The target is a Knr4/Smi1-like domain-containing protein from Streptococcus.

Target sequence: MISKYTDEVFTKIEETYGIILPNEFKQVYCDLEQLPNGWYNWADFSRENTDCLKKQMEEVMGEITDEIDEIEWNDNWGECPNTIHEVHHFIKSKMKSSPALMPIVGHRYIACEPTAISPVFSIVGSEIIYYSASLTDF

Starting binder sequence: SLSINEKFNILIAILIILLEAVKEKAGEIGEEEAEKIIEEIKEDFYLRFYSLSQELKKDPNSTEEDFKETRKLILAFYLDLG

Predicted starting complex, target first:
């Protein structure tokens, strides 16, 4: 067996976590001979591992929300509302429509979109750094 | 001339316009074709944002304030992917 990340495994991941796996995730993971040190094992469907990954996916979004007052209004969103409640509501609505973030290692995430290129972000709270151009180059 | 962070913000504006335009045309071009175009736009902008982030890191005149603003703009970019 050349790789333990098969199409069946990818389907099970998507069903287990309710996400869309990026095409680049599938390309990279299907060619892995072994998981690099520290990388989360998305093919481990034990309850301990699935609970861990679900928690981390929820926590990254929760940490952004916990720092919602650190999120500055972007002029491209239109005129900034007059009340903090309206600003928070808009940002939370934006977050609901944003792709899920799945962790690769540590605090490095990719967006769950069916794209051929998946940039790697480093995320701590509301601070996002563009860590790598693609998962392949990571 | 435009600062690197001004270039980031212009790219965000263009991204929003392009994604909205494709979504508005989805009925004419078909949902599957619209989704493919959206993916291509996002992939192109991923490369453009990365290139600007590298340019900022390599510029000896970059300040901590420039990096702080860039982190805000990358969050805005993520929030505009939907």
């Amino acid at each position: 067996m050349i790789s333990k990340y098969t199409d069946e495994v990818f389907t099970k991941i998507e069903e287990t976590y309710g996400i869309i796996l990026p095409n680049e995730f599938k390309q990279v993971y299907c060619d892995l001979e072994q998981l690099p040190n520290g990388w989360y094992n998305w093919a481990d469907f034990s309850r301990e591992n699935t609970d861990c990954l679900k928690k981390q996916m929820e926590e990254v979004m929760g940490e952004i929300t916990d720092e919602i007052d650190e999120i500055e209004w972007n002029d491209n969103w239109g005129e900034c509302p007059n009340t903090i409640h309206e600003v928070h509501h808009f940002i939370k609505s934006k977050m609901k429509s944003s792709p899920a973030l799945m962790p690769i290692v540590g605090h490095r995430y990719i967006a769950c979109e069916p794209t051929a290129i998946s940039p790697v972000f480093s995320i701590v709270g509301s601070e996002i750094i563009y860590y790598s151009a693609s998962l392949t180059d990571f | 001339s435009l600062s690197i962070n001004e270039k980031f913000n212009i790219l965000i504006a263009i991204l929003i316009i392009l994604l909205e335009a494709v979504k508005e045309k989805a009925g004419e071009i078909g949902e599957e074709e619209a989704e493919k175009i959206i993916e291509e736009i996002k992939e192109d902008f991923y490369l453009r944002f990365y290139s600007l982030s590298q340019e900022l890191k390599k510029d000896p005149n970059s300040t901590e304030e420039d990096f702080k603003e860039t982190r805000k703009l990358i969050l805005a970019f993520y929030l505009d992917l939907g």

Every structure and effect on binding described here comes from computation, not experiment.

Problem: In the starting binder, Glu43 hydrogen-bonds to the backbone of target Ala116, Tyr78 lies against target Met61, Ser98, Pro99 and Leu101, and Asp80 pairs with target Lys94. What does Glu43Asn/Tyr78Arg/Asp80Arg do?

Solution: It is predicted to be very harmful, leaving the starting design as the current lead. No reliable complex emerges. Arginines may suit neither a largely nonpolar pocket nor a neighboring lysine.

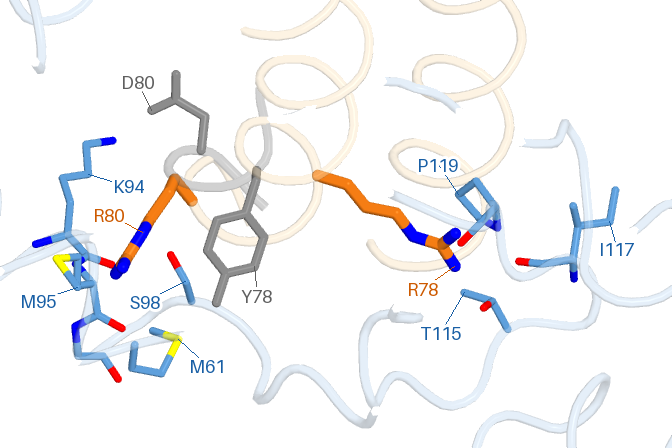
Tyr78Arg/Asp80Arg is overlaid on the earlier pose near target Met61 and Lys94, with old side chains gray, new ones orange and target residues blue. Only one of the repeated predictions is pictured each time, with dashes for its possible hydrogen bonds; the discussion ignores those that don't recur across predictions.

Problem: Binder Leu75, in helix 3, touches target Ile71, Ser126 and Ile128. How does Leu75Ile fare?

Solution: The mutation is predicted to be harmful. Ile75 trades target Ser126 for Ile64, and binder Arg71 loses its salt bridge to target Glu127. Branching nearer the backbone may shift the helix.

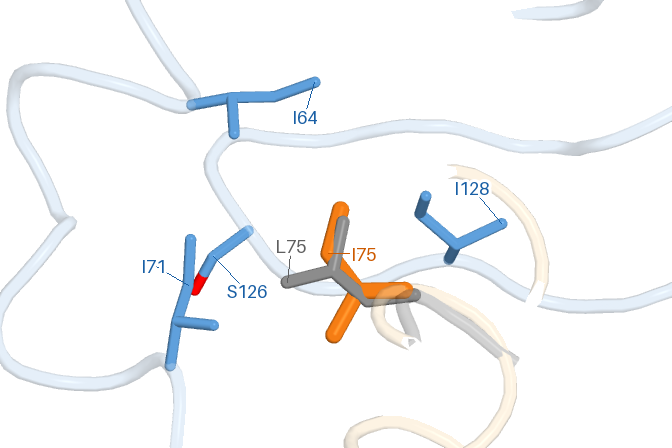
Leu75Ile is shown with target Ile64, Ile71, Ser126 and Ile128.

Problem: Binder Tyr46 hydrogen-bonds to target Glu113, Phe77 grazes target Phe121 and Tyr130, and Leu79 rests on target Trp77, Lys94 and Met95. What follows from Tyr46Glu/Phe77Tyr/Leu79Val?

Solution: Great harm is predicted, and the binder cannot be placed with confidence. Glu46 may repel target Glu113, and valine may lack leucine's reach, but the effects cannot be separated.

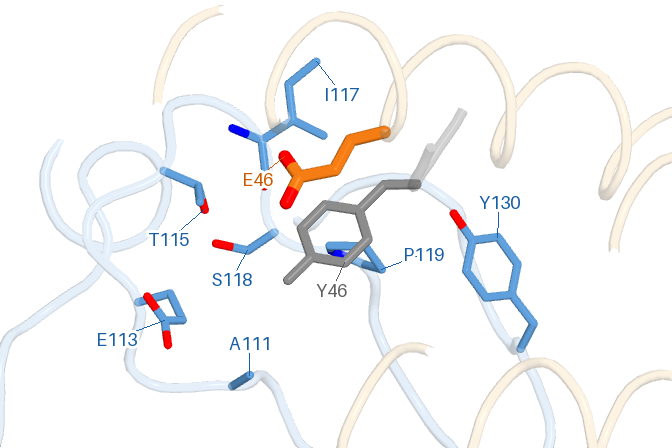
Tyr46Glu appears near target Glu113, Pro119 and Tyr130.

Problem: Binder Lys72, in helix 3, forms a salt bridge with target Glu72. Does Lys72Arg matter?

Solution: It is predicted to be harmless but no improvement, so lysine stays. Arginine makes the same bridge, suggesting that either positive side chain serves.

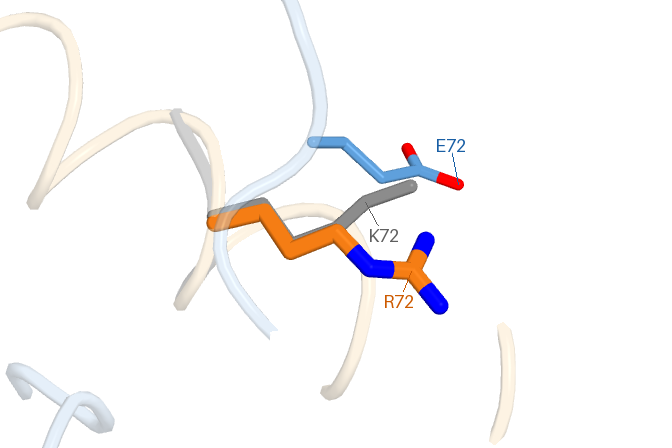
Lys72Arg is drawn beside target Glu72.

Problem: Binder Ile12, in helix 1, leans on target Asn76. What is the effect of Ile12Val?

Solution: This variant is predicted to be very harmful. Val12 scarcely reaches target Asn76, and binder Asn9 loses its hydrogen bond to target Asn74. Isoleucine's extra carbon may help seat this helix.

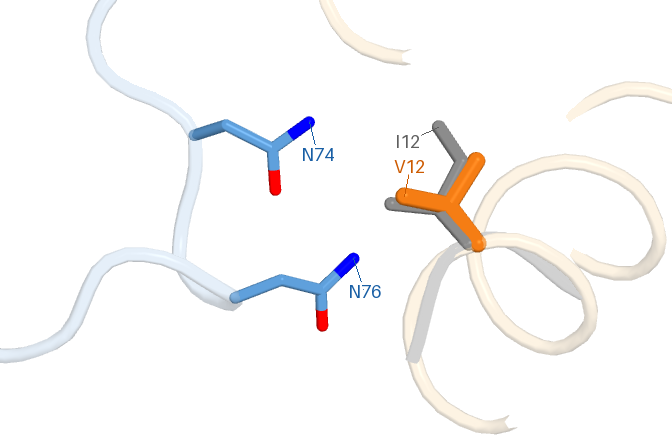
Ile12Val is shown with target Asn74 and Asn76.

Problem: Binder Leu47 meets target Ile117, Phe49 meets target Tyr130, and Leu75 contacts target Ile71 and Ile128. How does Leu47Trp/Phe49His/Leu75Asn compare with the current lead?

Solution: The combination is predicted to be severely harmful and yields no trustworthy pose. Placing polar asparagine among isoleucines is one plausible cause.

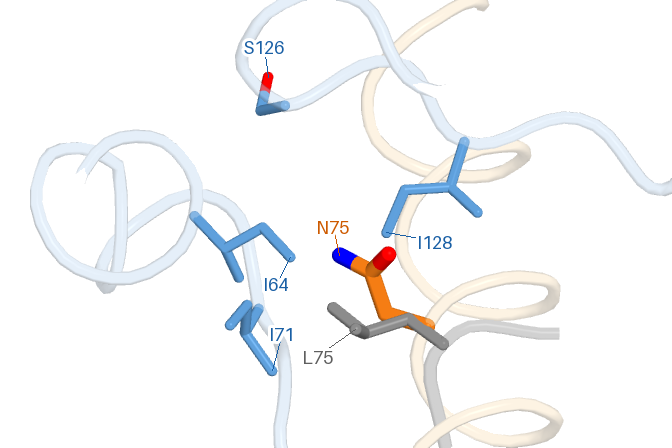
Leu75Asn appears among target Ile64, Ile71, Ser126 and Ile128.

Problem: Binder Glu43, in helix 2, touches the target loop at Thr115 and Ala116, hydrogen-bonding to the latter's backbone. What does Glu43Asp do?

Solution: It is predicted to be helpful and becomes the current lead. Asp43 hydrogen-bonds to the backbone of both target Ala116 and Ile117, while binder Lys42 and Tyr46 gain contact with target Thr115. The shorter acid probably lets the helix settle closer.

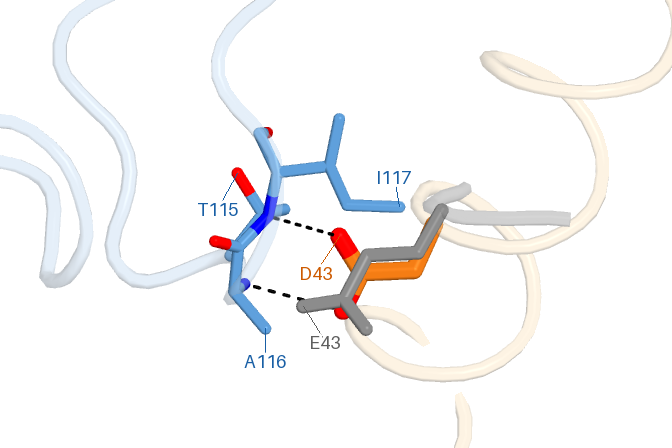
Glu43Asp is drawn with target Thr115, Ala116 and Ile117.

Problem: Binder Asn9 hydrogen-bonds to target Asn74, Lys42 pairs with target Glu113, and Leu47 touches target Ile117. What comes of Asn9His/Lys42Ile/Leu47Phe?

Solution: The set is predicted to be harmless, without displacing the current lead. All three interactions disappear, as does binder Tyr46's hydrogen bond to target Glu113, although Ile42 still touches target Thr115. The contacts do not explain this tolerance.

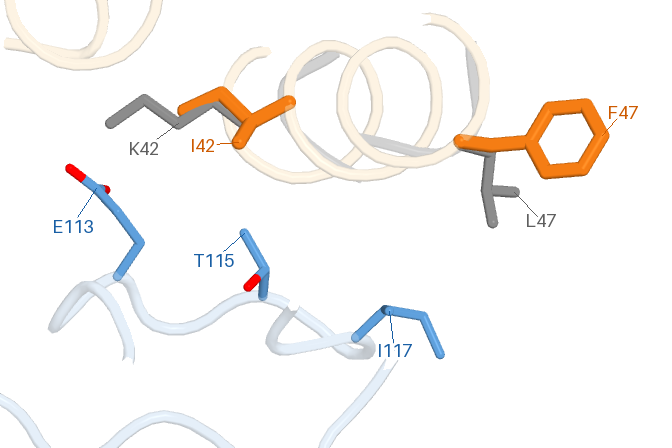
Lys42Ile/Leu47Phe is shown near target Glu113, Thr115 and Ile117.

Problem: Binder Glu39 lies against target Pro114 and Thr115, while Asp80 hydrogen-bonds to target Trp77 and pairs with target Lys94. How does Glu39Ala/Asp80Asn fare?

Solution: Predicted to be helpful, both mutations join the current lead. Ala39 keeps contact with target Thr115, Asn80 hydrogen-bonds to target Trp77 and Lys94, and binder Tyr46 gains packing against target Glu113. Shedding two negative charges may suit this acidic target, though neither mutation is tested alone.

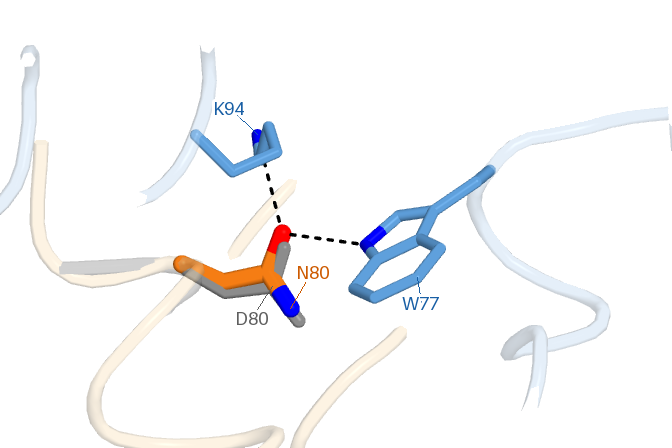
Asp80Asn appears beside target Trp77 and Lys94.

Problem: Binder Leu75 now nestles among target Ile64, Ile71, Ser126 and Ile128, and Leu79 against target Trp77, Lys94 and Met95. What happens with Leu75Glu/Leu79Met?

Solution: The pair is predicted to be very harmful, with no dependable binding geometry. Burying a charge among isoleucines seems the likelier culprit, though methionine may contribute.

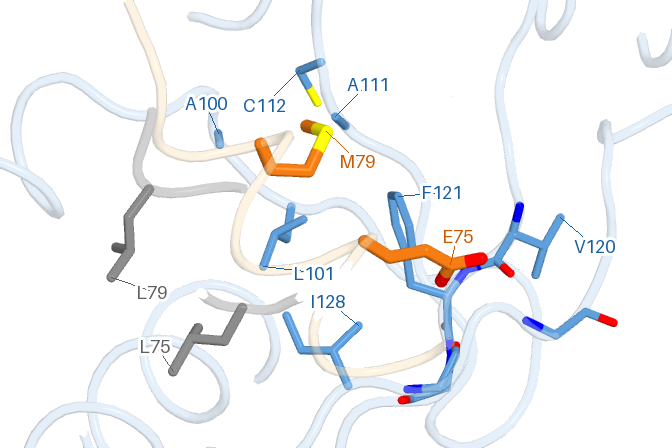
Leu75Glu/Leu79Met is overlaid on the earlier pose, with target Leu101, Phe121 and Ile128.

Problem: Binder Lys42, in helix 2, pairs with target Glu113, and Leu81, in the terminal loop, touches target Pro99. What does Lys42Pro/Leu81Ile do?

Solution: It is predicted to be highly harmful, and its placement is uncertain. Since an earlier variant tolerates isoleucine at position 42, proline's disruption of the helix is a likelier cause than the lost charge.

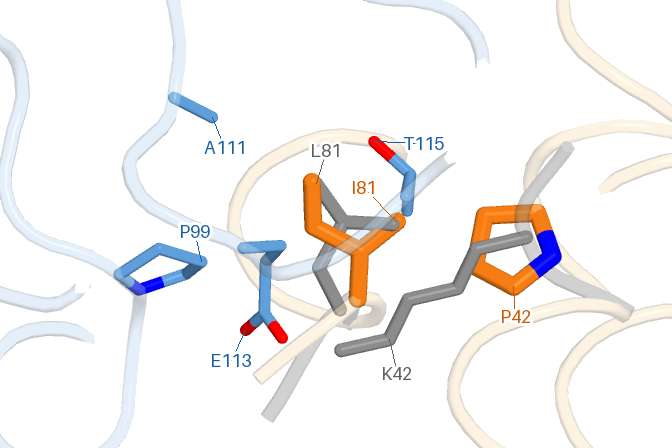
Lys42Pro/Leu81Ile is drawn with target Pro99, Glu113 and Thr115.

Problem: Binder Ser53 skims target Tyr130, Ala76 skims target Asn74, and Tyr78 contacts target Met61, Ser98, Pro99, Leu101 and Ile128. What is the effect of Ser53Thr/Ala76Val/Tyr78Trp?

Solution: This variant is predicted to be helpful and takes over as the current lead. Thr53 rests on target Tyr130, and Val76 on target Asn74 and Trp77. Trp78 exchanges packing against target Pro99 and Ile128 for Ile64 and Met95, keeping a hydrogen bond to the Pro99 backbone. Binder Lys68 gains a salt bridge to target Glu127. Together, the larger side chains probably fill spare room.

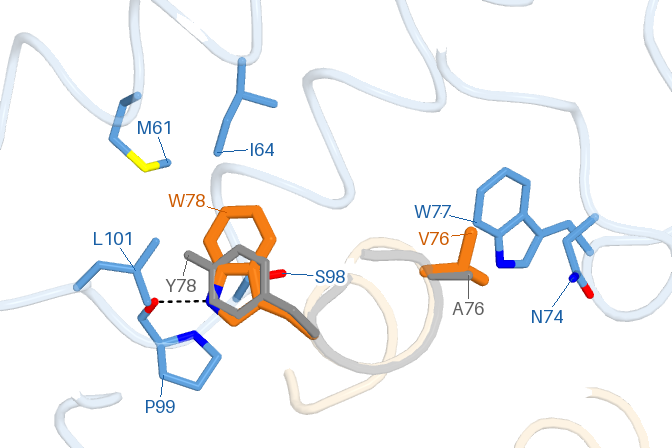
Ala76Val/Tyr78Trp is shown with target Met61, Ile64, Asn74, Trp77 and Pro99.

Problem: Binder Tyr46 hydrogen-bonds to target Glu113 and Tyr130, Arg71 pairs with target Glu127, and Leu75 sits among the target's isoleucines. How does Tyr46Leu/Arg71Asp/Leu75Trp fare?

Solution: It is predicted to be very harmful. Trp75 still touches the isoleucines, but Leu46 loses both hydrogen bonds, Asp71 hardly reaches the target, and target Glu127 loses its bridges to binder positions 68 and 71. Charge reversal and lost polar contacts probably share the blame.

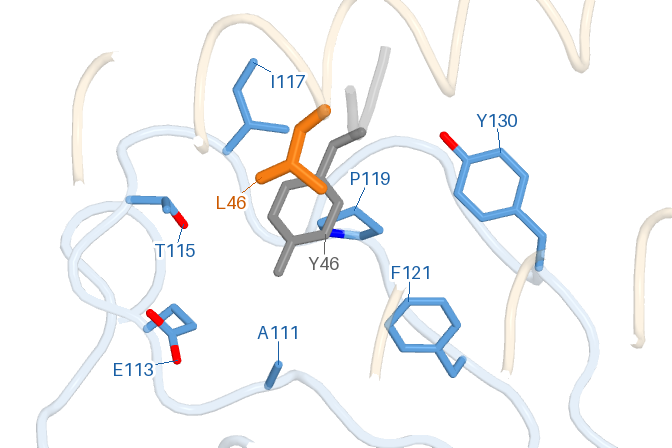
Tyr46Leu appears near target Glu113, Thr115, Pro119 and Tyr130.

Problem: Binder Phe49, in helix 2, lies against target Tyr130. Does Phe49Met make a difference?

Solution: The swap is predicted to be harmless, with no gain, and is not kept. Met49 holds the same contact, although binder Val76 loses touch with target Trp77. An aromatic ring seems unnecessary here.

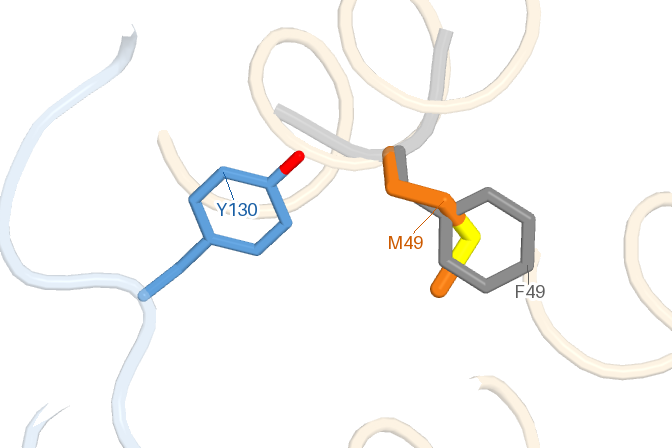
Phe49Met is drawn beside target Tyr130.

Problem: Binder Leu75 contacts target Ile64, Ile71, Ser126 and Ile128. What does Leu75Ile do now that the binder carries Val76 and Trp78?

Solution: Again it is predicted to be harmful. Ile75 keeps those neighbors, but binder Lys68 loses its bridge to target Glu127. As before, the altered shape may disturb pairing farther along the helix.

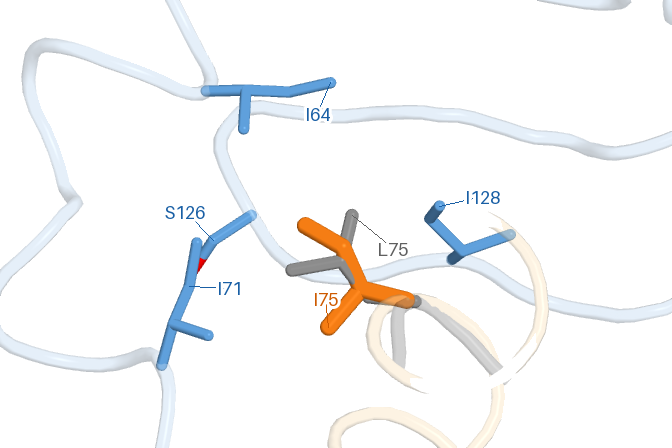
Leu75Ile appears with target Ile64, Ile71, Ser126 and Ile128.

Problem: Binder Ala21, in helix 1, has no lasting target contact, while Leu75 occupies the target's isoleucine patch. What comes of Ala21Gly/Leu75Ile?

Solution: The pair is predicted to be harmful. Gly21 gains no contact, Ile75 stays in the patch, and binder Lys68 again parts from target Glu127. The resemblance to Leu75Ile alone suggests that glycine changes little.

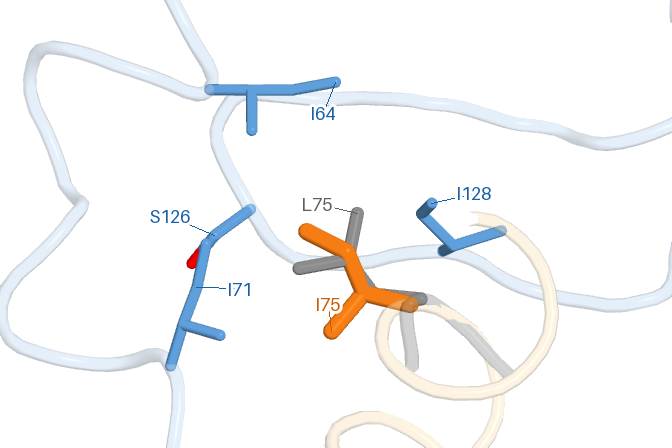
Leu75Ile is drawn among target Ile64, Ile71, Ser126 and Ile128.

The best design carries Glu39Ala/Glu43Asp/Ser53Thr/Ala76Val/Tyr78Trp/Asp80Asn and is predicted to bind far better than the start, with a confidently modelled interface.

Final sequence: SLSINEKFNILIAILIILLEAVKEKAGEIGEEEAEKIIAEIKDDFYLRFYSLTQELKKDPNSTEEDFKETRKLILVFWLNLG

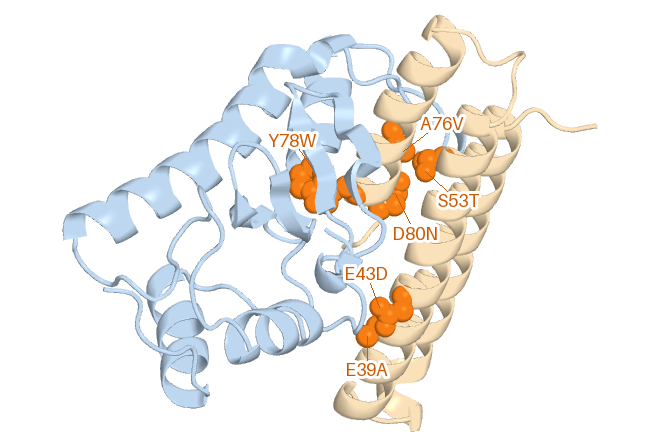
The whole final complex shows the target in pale blue, the binder in pale orange, and side chains that differ from the start as orange spheres.

The predictions favor a nonpolar face on binder helix 3: Ile74 against target Phe121, Leu75 among target Ile64, Ile71 and Ile128, and Leu79 against target Trp77 and Met95. Val76 and Trp78 extend this face and are favored as a group with Thr53. Around it, positive side chains at binder positions 68, 71 and 72 meet target Glu127 and Glu72, while neutral Asn80, favored together with Ala39, hydrogen-bonds to target Trp77 and Lys94.

On helix 2, the predictions favor short, acidic Asp43 against the backbone of target Ala116 and Ile117, and accept phenylalanine or methionine at position 49. Binder Tyr46 and Tyr50 also engage target Tyr130. On helix 1, Ile12 is preferred to valine.

The clearest mutations to avoid are Ile12Val and Leu75Ile. Combined variants also warn, less specifically, against polar or charged residues at binder position 75, arginine at 78 or 80, an acid at 71, replacing Tyr46, and proline within helix 2.